# A minibinder against a DUF1566 protein, mutation by mutation

We start with a 63-residue minibinder, built from three helices, resting against a DUF1566 domain-containing protein from Celeribacter baekdonensis.

Here is the target: MTDQTSGLVWQRCAVGMEWAANESRCIGEPEGLDLNAAHDAAANAAGGWRVPTGAELETLLFDTCEGPKIDSTAFPNISSSDFGDGANFWTSTEAMPGMFYYFEFMHGYVDMHSPGFTLSALLVRDQ

And here is the starting design: NYFSEEERKEKAEELLEAVKRKFPGKKFDPEKLKKRFEKFLEGMDDDEEYSQLQEAVEENGLN

Co-folded model of the target and the binder:
Amino acid sequence: MTDQTSGLVWQRCAVGMEWAANESRCIGEPEGLDLNAAHDAAANAAGGWRVPTGAELETLLFDTCEGPKIDSTAFPNISSSDFGDGANFWTSTEAMPGMFYYFEFMHGYVDMHSPGFTLSALLVRDQ
Amino acid sequence: NYFSEEERKEKAEELLEAVKRKFPGKKFDPEKLKKRFEKFLEGMDDDEEYSQLQEAVEENGLN
């Protein structure tokens, strides 16, 4: 999915899921990844994909009245879980030595964790 | 552990306040974040290392 304002191209599904064009949604389950595994998934995805920076991922935050705080038109189901703890996404941005920012899209929280923790990843590339 | 449990709690609160200053309009879960800071501080070896941590939080953005 291309964001014309930023010139970035986003995958529509968390790593581990696949876009089903005939259903206009993601199918499968998000893969649990520590940060190194998220970077590896991006490298293996071919096409210049990467883990987004905190600033890049923040642009996807959308103040919704219900459900995840993300644009549901562009991202109909960013996670297949019931929007509980399944909407936590890594960034590549180091908050402090040994901790990296991540975003929690159910509430729109910014947070941080050590990179060995397992979260989801949404990949981005330049045009 | 270099810092006592009470010292880690106090320093975790200081780090939380630094995050609040860095992100005044952002939402976060302060109790989860404090617990993470307390755990992270169990590995700290001296006061200077902690001071460097505070400086990093103040200087690092989301980019």
């Amino acid at each position: 999915m291309t964001d014309q304002t930023s010139g970035l191209v986003w995958q529509r599904c968390a790593v581990g899921m696949e876009w089903a064009a005939n259903e206009s949604r993601c199918i499968g389950e998000p893969e649990g990844l520590d940060l190194n595994a998220a970077h590896d998934a991006a490298a293996n995805a071919a096409g210049g994909w990467r883990v987004p920076t905190g600033a890049e991922l923040e642009t996807l935050l959308f103040d919704t009245c219900e459900g995840p705080k993300i644009d549901s038109t562009a991202f109909p189901n960013i996670s297949s879980s019931d929007f509980g703890d399944g909407a936590n996404f890594w960034t590549s941005t180091e908050a402090m030595p040994g901790m990296f920012y991540y975003f929690e899209f159910m509430h729109g929280y910014v947070d941080m964790h050590s990179p060995g923790f397992t979260l989801s990843a949404l990949l981005v590339r330049d045009q | 552990n270099y810092f006592s449990e009470e010292e880690r709690k106090e320093k975790a609160e200081e780090l939380l306040e630094a995050v609040k200053r860095k992100f005044p309009g952002k939402k976060f879960d302060p109790e989860k974040l404090k617990k993470r800071f307390e755990k992270f501080l169990e590995g700290m070896d001296d006061d200077e290392e902690y001071s460097q941590l505070q400086e990093a939080v103040e200087e690092n953005g989301l980019n």

Every structure and binding outcome here comes from computational prediction, with nothing measured at the bench.

The binder's second and third helices gather around the target's M96, using F37, F40, L53, A56 and V57. Nearby, binder R36 forms a salt bridge with target D111. The loop after the first helix lies along a target strand, where binder K27 pairs backbone to backbone with V110. At the tail, binder L62 nestles among the target's G54, A55, E58, Y101 and F103.

We compare each mutant with the incumbent, the best design so far.

## L to M at position 33

This substitution is predicted to reduce affinity for the target. The leucine, in the second helix, rests against target M112, while the mutant has no reliably placed complex. Methionine is also hydrophobic but more flexible, so the branched leucine may supply a firmer shape.

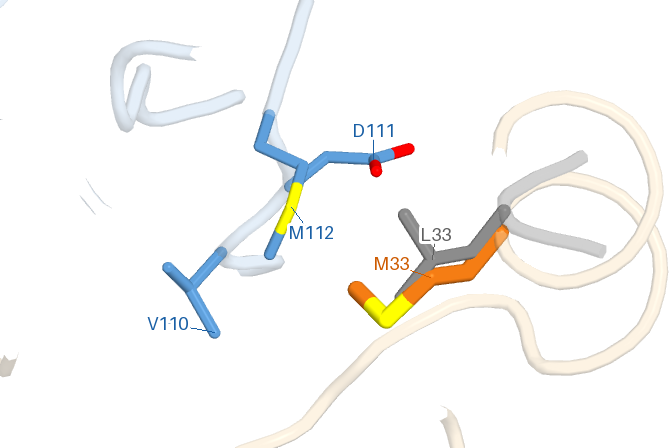
L to M at position 33 beside target V110, D111 and M112, with the old side chain gray, the new one orange and target residues blue. Here and below, any dashes link polar atoms that lie close in one sampled model; a bond that most other predictions lack is treated as absent in the text.

## N to F at position 60

In terms of predicted binding, this is a step backward from the incumbent. The asparagine, in the tail, hydrogen-bonds to the backbone of target E94 and A95. With phenylalanine, the binder's placement becomes uncertain. A phenyl ring cannot replace those bonds, which plausibly accounts for the loss.

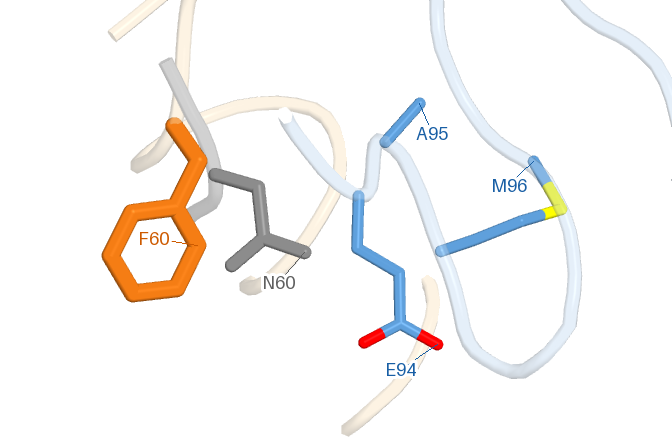
N to F at position 60, with target E94, A95 and M96.

## F to L at position 23

This mutant's computed engagement with the target likely intensifies, and it becomes the incumbent. Both side chains reach from the loop after the first helix to target Y101. The smaller leucine may fit more comfortably against that ring, although the unchanged partner leaves the reason open.

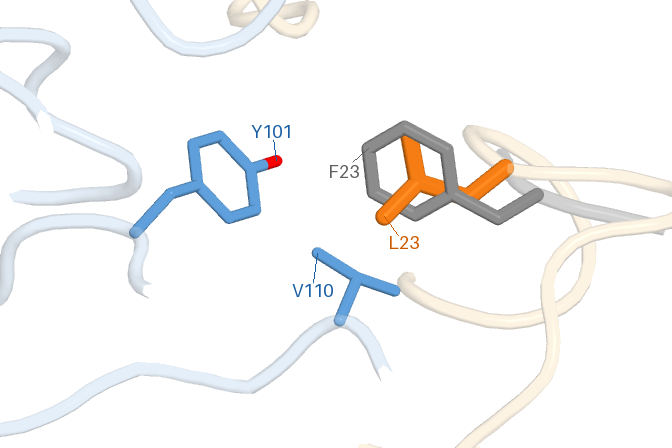
F to L at position 23, with target Y101 and V110.

## N to Y at position 63

Predicted binding by this mutant trails that of the incumbent. The terminal asparagine only grazes target A55 and T93, whereas tyrosine lies against E58 and hydrogen-bonds to it. But binder L62 loses its backbone bond to G54, N60 its bond to E94, and L53 its contact with P97. The ring seems to win its new partner by unseating the tail.

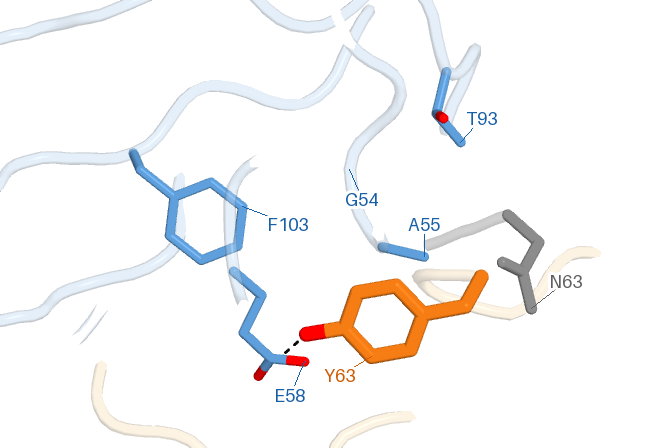
N to Y at position 63, with target G54, A55, E58, T93 and F103.

## R to Q at position 36

With this mutation, the binder is expected to grip the target less well. From the second helix, arginine pairs with target D111, hydrogen-bonds to Y102, H113 and the M112 backbone, and leans on M99. Glutamine keeps only a contact with H113. Binder K32 picks up a bond to Y102, but that apparently cannot replace the arginine's reach and charge.

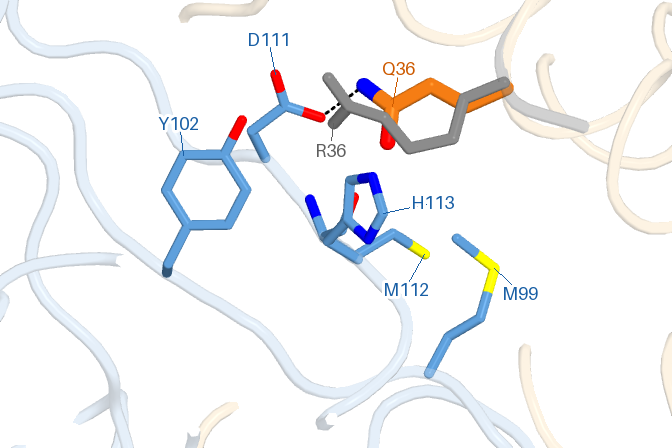
R to Q at position 36, with target M99, Y102, D111, M112 and H113.

## G to F at position 61

This substitution is predicted to reduce affinity sharply. The glycine sits in the tail, just brushing target T93 and Y101, and the mutant finds no convincing position on the target. Glycine permits backbone angles that other residues resist, and the tail may need them to seat N60 and L62 on either side.

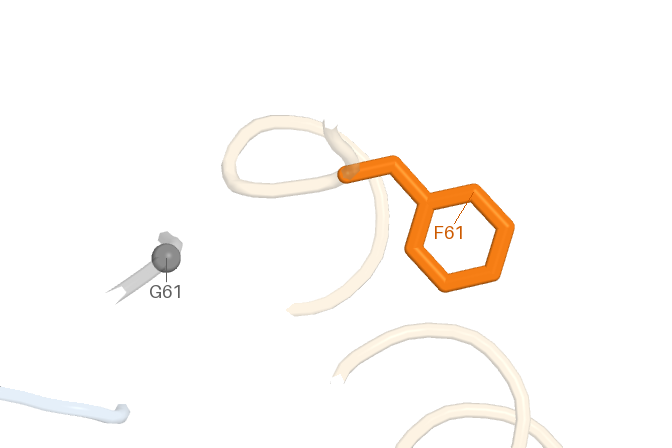
G to F at position 61, with the mutant overlaid on the earlier design's pose and no target residue near enough to draw.

## K to V at position 32

For modelled binding, this is a setback relative to the incumbent. The lysine, in the second helix, has only glancing contact with target Y102 and D111. Valine still skims D111, while binder N60 loses a backbone bond to Y101. Removing a positive charge near an aspartate may hurt, as may valine's reluctance to form helices.

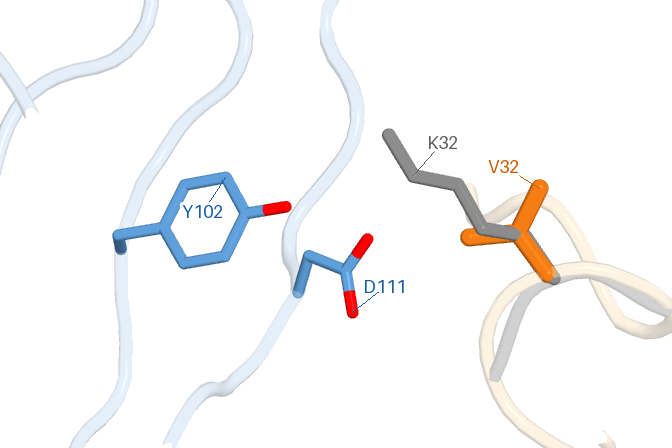
K to V at position 32, with target Y102 and D111.

## N to W at position 63

This mutant's predicted engagement with the target fades severely. Where asparagine sat lightly by target A55 and T93, tryptophan leaves us without a trustworthy arrangement. Taken with the tyrosine result, this suggests that the tail accommodates a large terminal ring poorly.

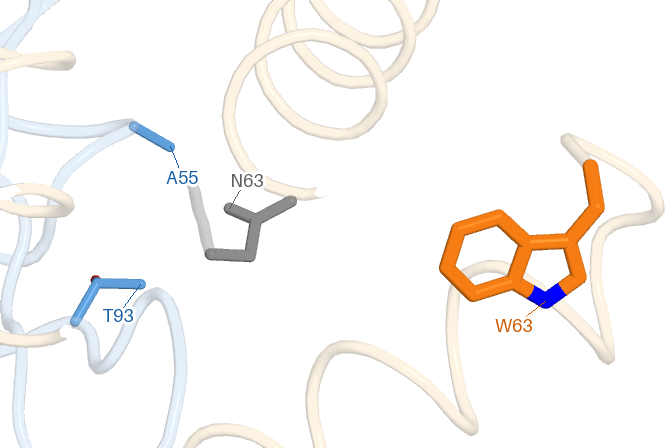
N to W at position 63, overlaid on the earlier design's pose, with target A55 and T93.

## D to N at position 29

Computed binding by this mutant far surpasses that of the incumbent, so we carry it forward alongside L23. The mutation removes a negative charge just before the second helix while preserving the side chain's shape. Both residues lie against target Y109, and binder N60 actually gives up its packing with A95 and its backbone bond to Y101. The contacts do not explain this gain.

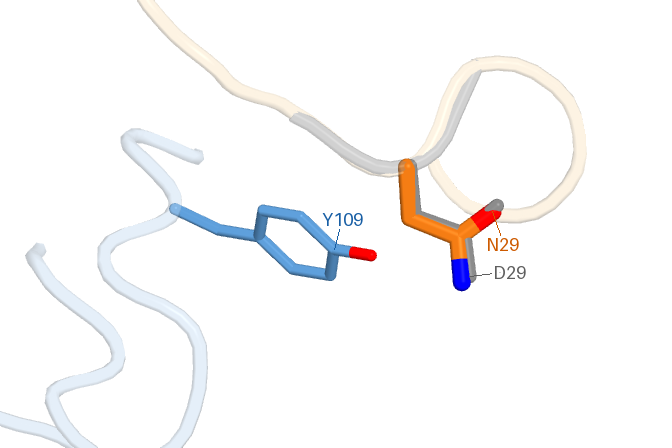
D to N at position 29, with target Y109.

## F to M at position 40

With this mutation, the binder is predicted to grip about as well as before, and we keep phenylalanine. That ring, in the second helix, covers target M96, G98 and M99; methionine retains M96 and M99. Around it, binder R36 and F37 let go of M99, while V19 and L33 meet M112. The hydrophobic patch appears able to repack at little cost.

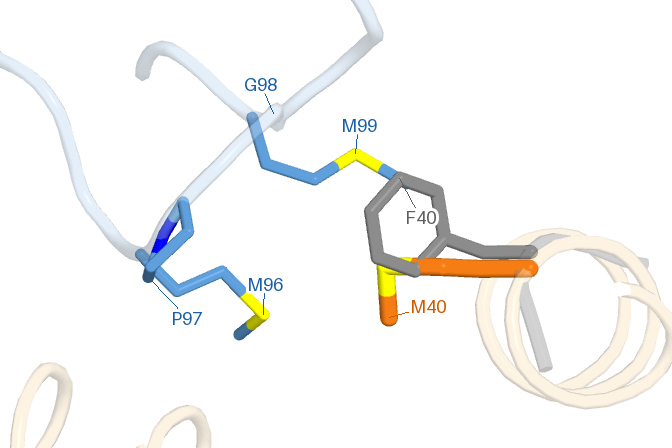
F to M at position 40, with target M96, P97, G98 and M99.

## P to D at position 30

This substitution enhances predicted affinity and joins L23 and N29 in the incumbent. Neither residue has a lasting contact with the target. Elsewhere, binder K26 takes over from L23 against target V110, and L62 gains contact with E58. Aspartate often suits the start of a helix, so the benefit may come indirectly, through the binder's own structure.

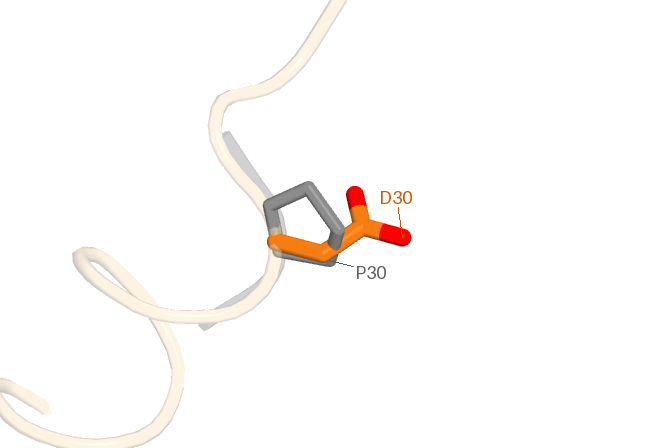
P to D at position 30, with no target residue near enough to draw.

## F to H at position 28

In terms of predicted binding, this is neither a gain nor a loss, so the incumbent stays. The loop phenylalanine rests on target V110, whereas histidine hydrogen-bonds to its backbone. Binder N29 and N60 gain backbone bonds to D111 and Y101 respectively, but R36 loses its salt bridge. These exchanges may simply cancel.

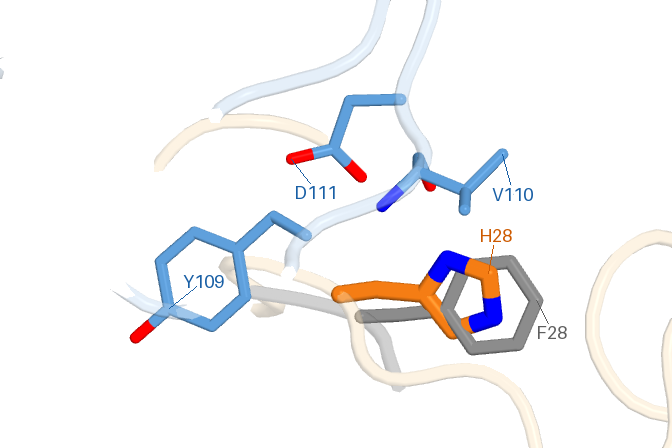
F to H at position 28, with target Y109, V110 and D111.

## N to Y at position 29

This mutant's modelled engagement with the target falls off steeply. Asparagine lies against target Y109, but with tyrosine the complex cannot be placed with confidence. We might imagine the rings stacking; more likely, the extra bulk disturbs the loop's fit along the strand.

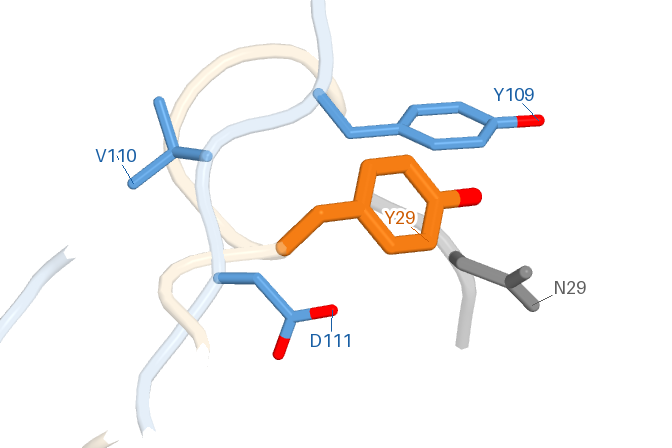
N to Y at position 29, overlaid on the earlier design's pose, with target Y109, V110 and D111.

## L to I at position 53

Predicted binding by this mutant resembles that of the incumbent, and leucine stays. Both isomers extend from the third helix to target M96 and P97. Binder N60 regains packing with A95, while F40 slips off G98. Hydrophobic bulk seems to matter more here than where the side chain branches.

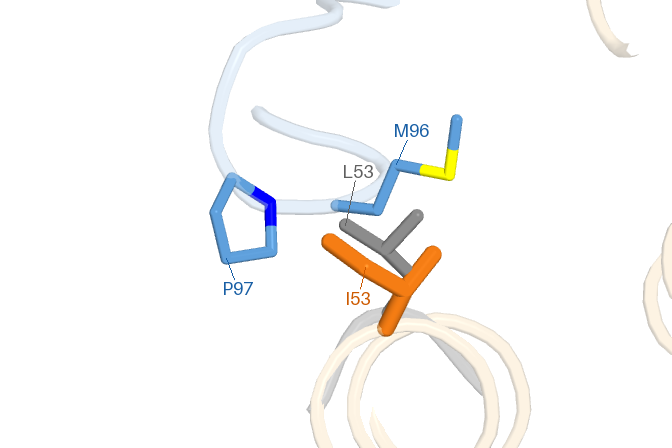
L to I at position 53, with target M96 and P97.

## N to D at position 29

With this reversal, the binder's computed grip is about the same, and we retain asparagine. Either residue meets target Y109. Notice that the opposite mutation gave a large predicted gain while position 30 was still proline. That advantage may depend on its neighbor, so we cannot conclude that the target dislikes negative charge here.

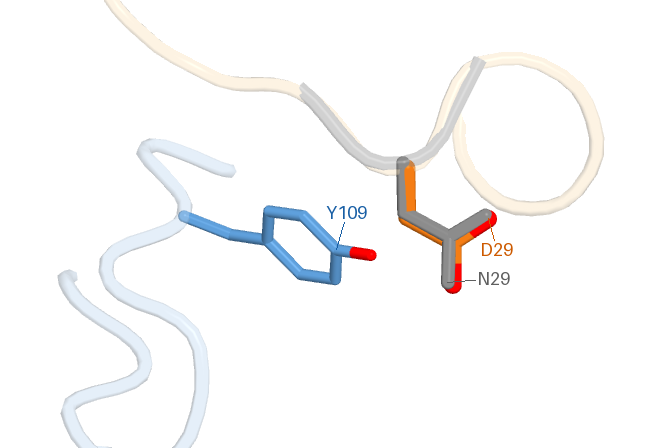
N to D at position 29, with target Y109.

## L to N at position 15

This substitution is expected to reduce affinity greatly. Leucine reaches from the first helix to target M96, while asparagine holds no consistent contact. Binder L33 and N60 gain packing with M112 and A95, but L53 loses P97. A polar amide probably spoils the hydrophobic cluster around M96, and may also loosen the binder's core.

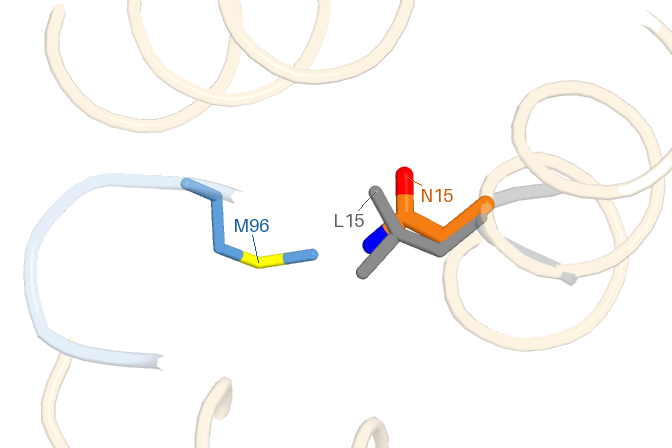
L to N at position 15, with target M96.

## K to H at position 32

For predicted binding, this is a step down from the incumbent. Lysine only skirts target D85, Y102 and D111, while histidine makes a hydrogen bond to D111. That bond is evidently not enough. Histidine is mostly uncharged at neutral pH, so this result and the valine one both fit a preference for positive charge near the aspartates.

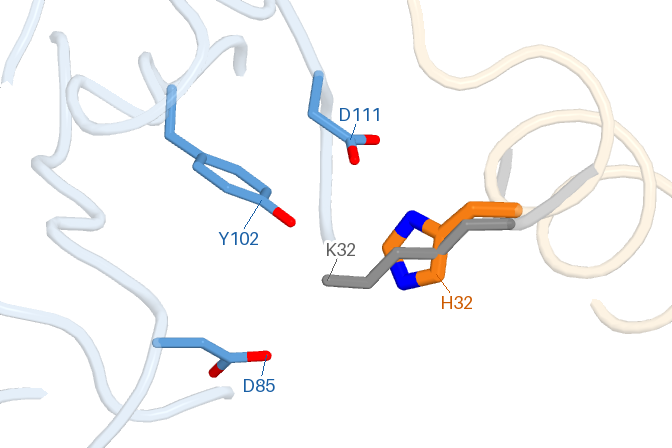
K to H at position 32, with target D85, Y102 and D111.

## The final design

The best design carries F to L at position 23, D to N at position 29 and P to D at position 30: NYFSEEERKEKAEELLEAVKRKLPGKKFNDEKLKKRFEKFLEGMDDDEEYSQLQEAVEENGLN

Its predicted binding is far better than the starting design's, and its interface is modelled with confidence.

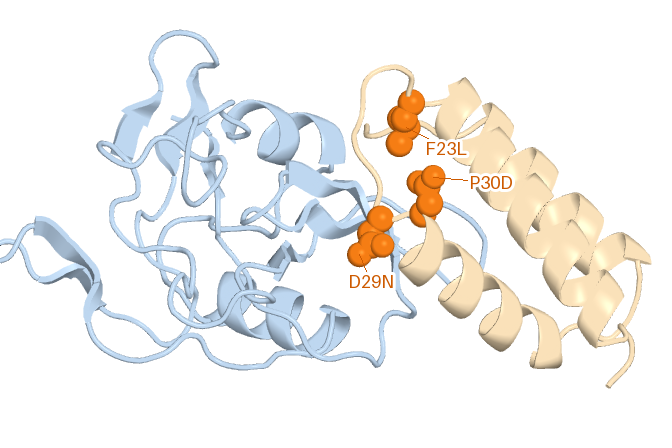
The whole final complex, with the target pale blue, the binder pale orange and side chains that differ from the start as orange spheres.

## What this target wants

The predictions favor a hydrophobic cradle for the target's M96 to M99 loop, built from binder L15, F37, F40, L53, A56 and V57. Methionine at 40 and isoleucine at 53 are tolerated, but asparagine at 15 is costly. Leucine is preferred over methionine at 33, and over phenylalanine at 23, against target Y101.

Around target D111, they favor long, positive side chains: arginine at 36 and lysine at 32. Along the strand, binder K27 pairs with the V110 backbone, and position 28 accepts phenylalanine or histidine. Position 29 suits a compact asparagine, or equally aspartate once position 30 is aspartate, which itself fares better than proline.

In the tail, they favor N60 for bonding to the target backbone and glycine at 61, with L62 seated against G54, A55, Y101 and F103. What they warn against most consistently is a large aromatic ring replacing a small residue, at 29, 60, 61 or 63.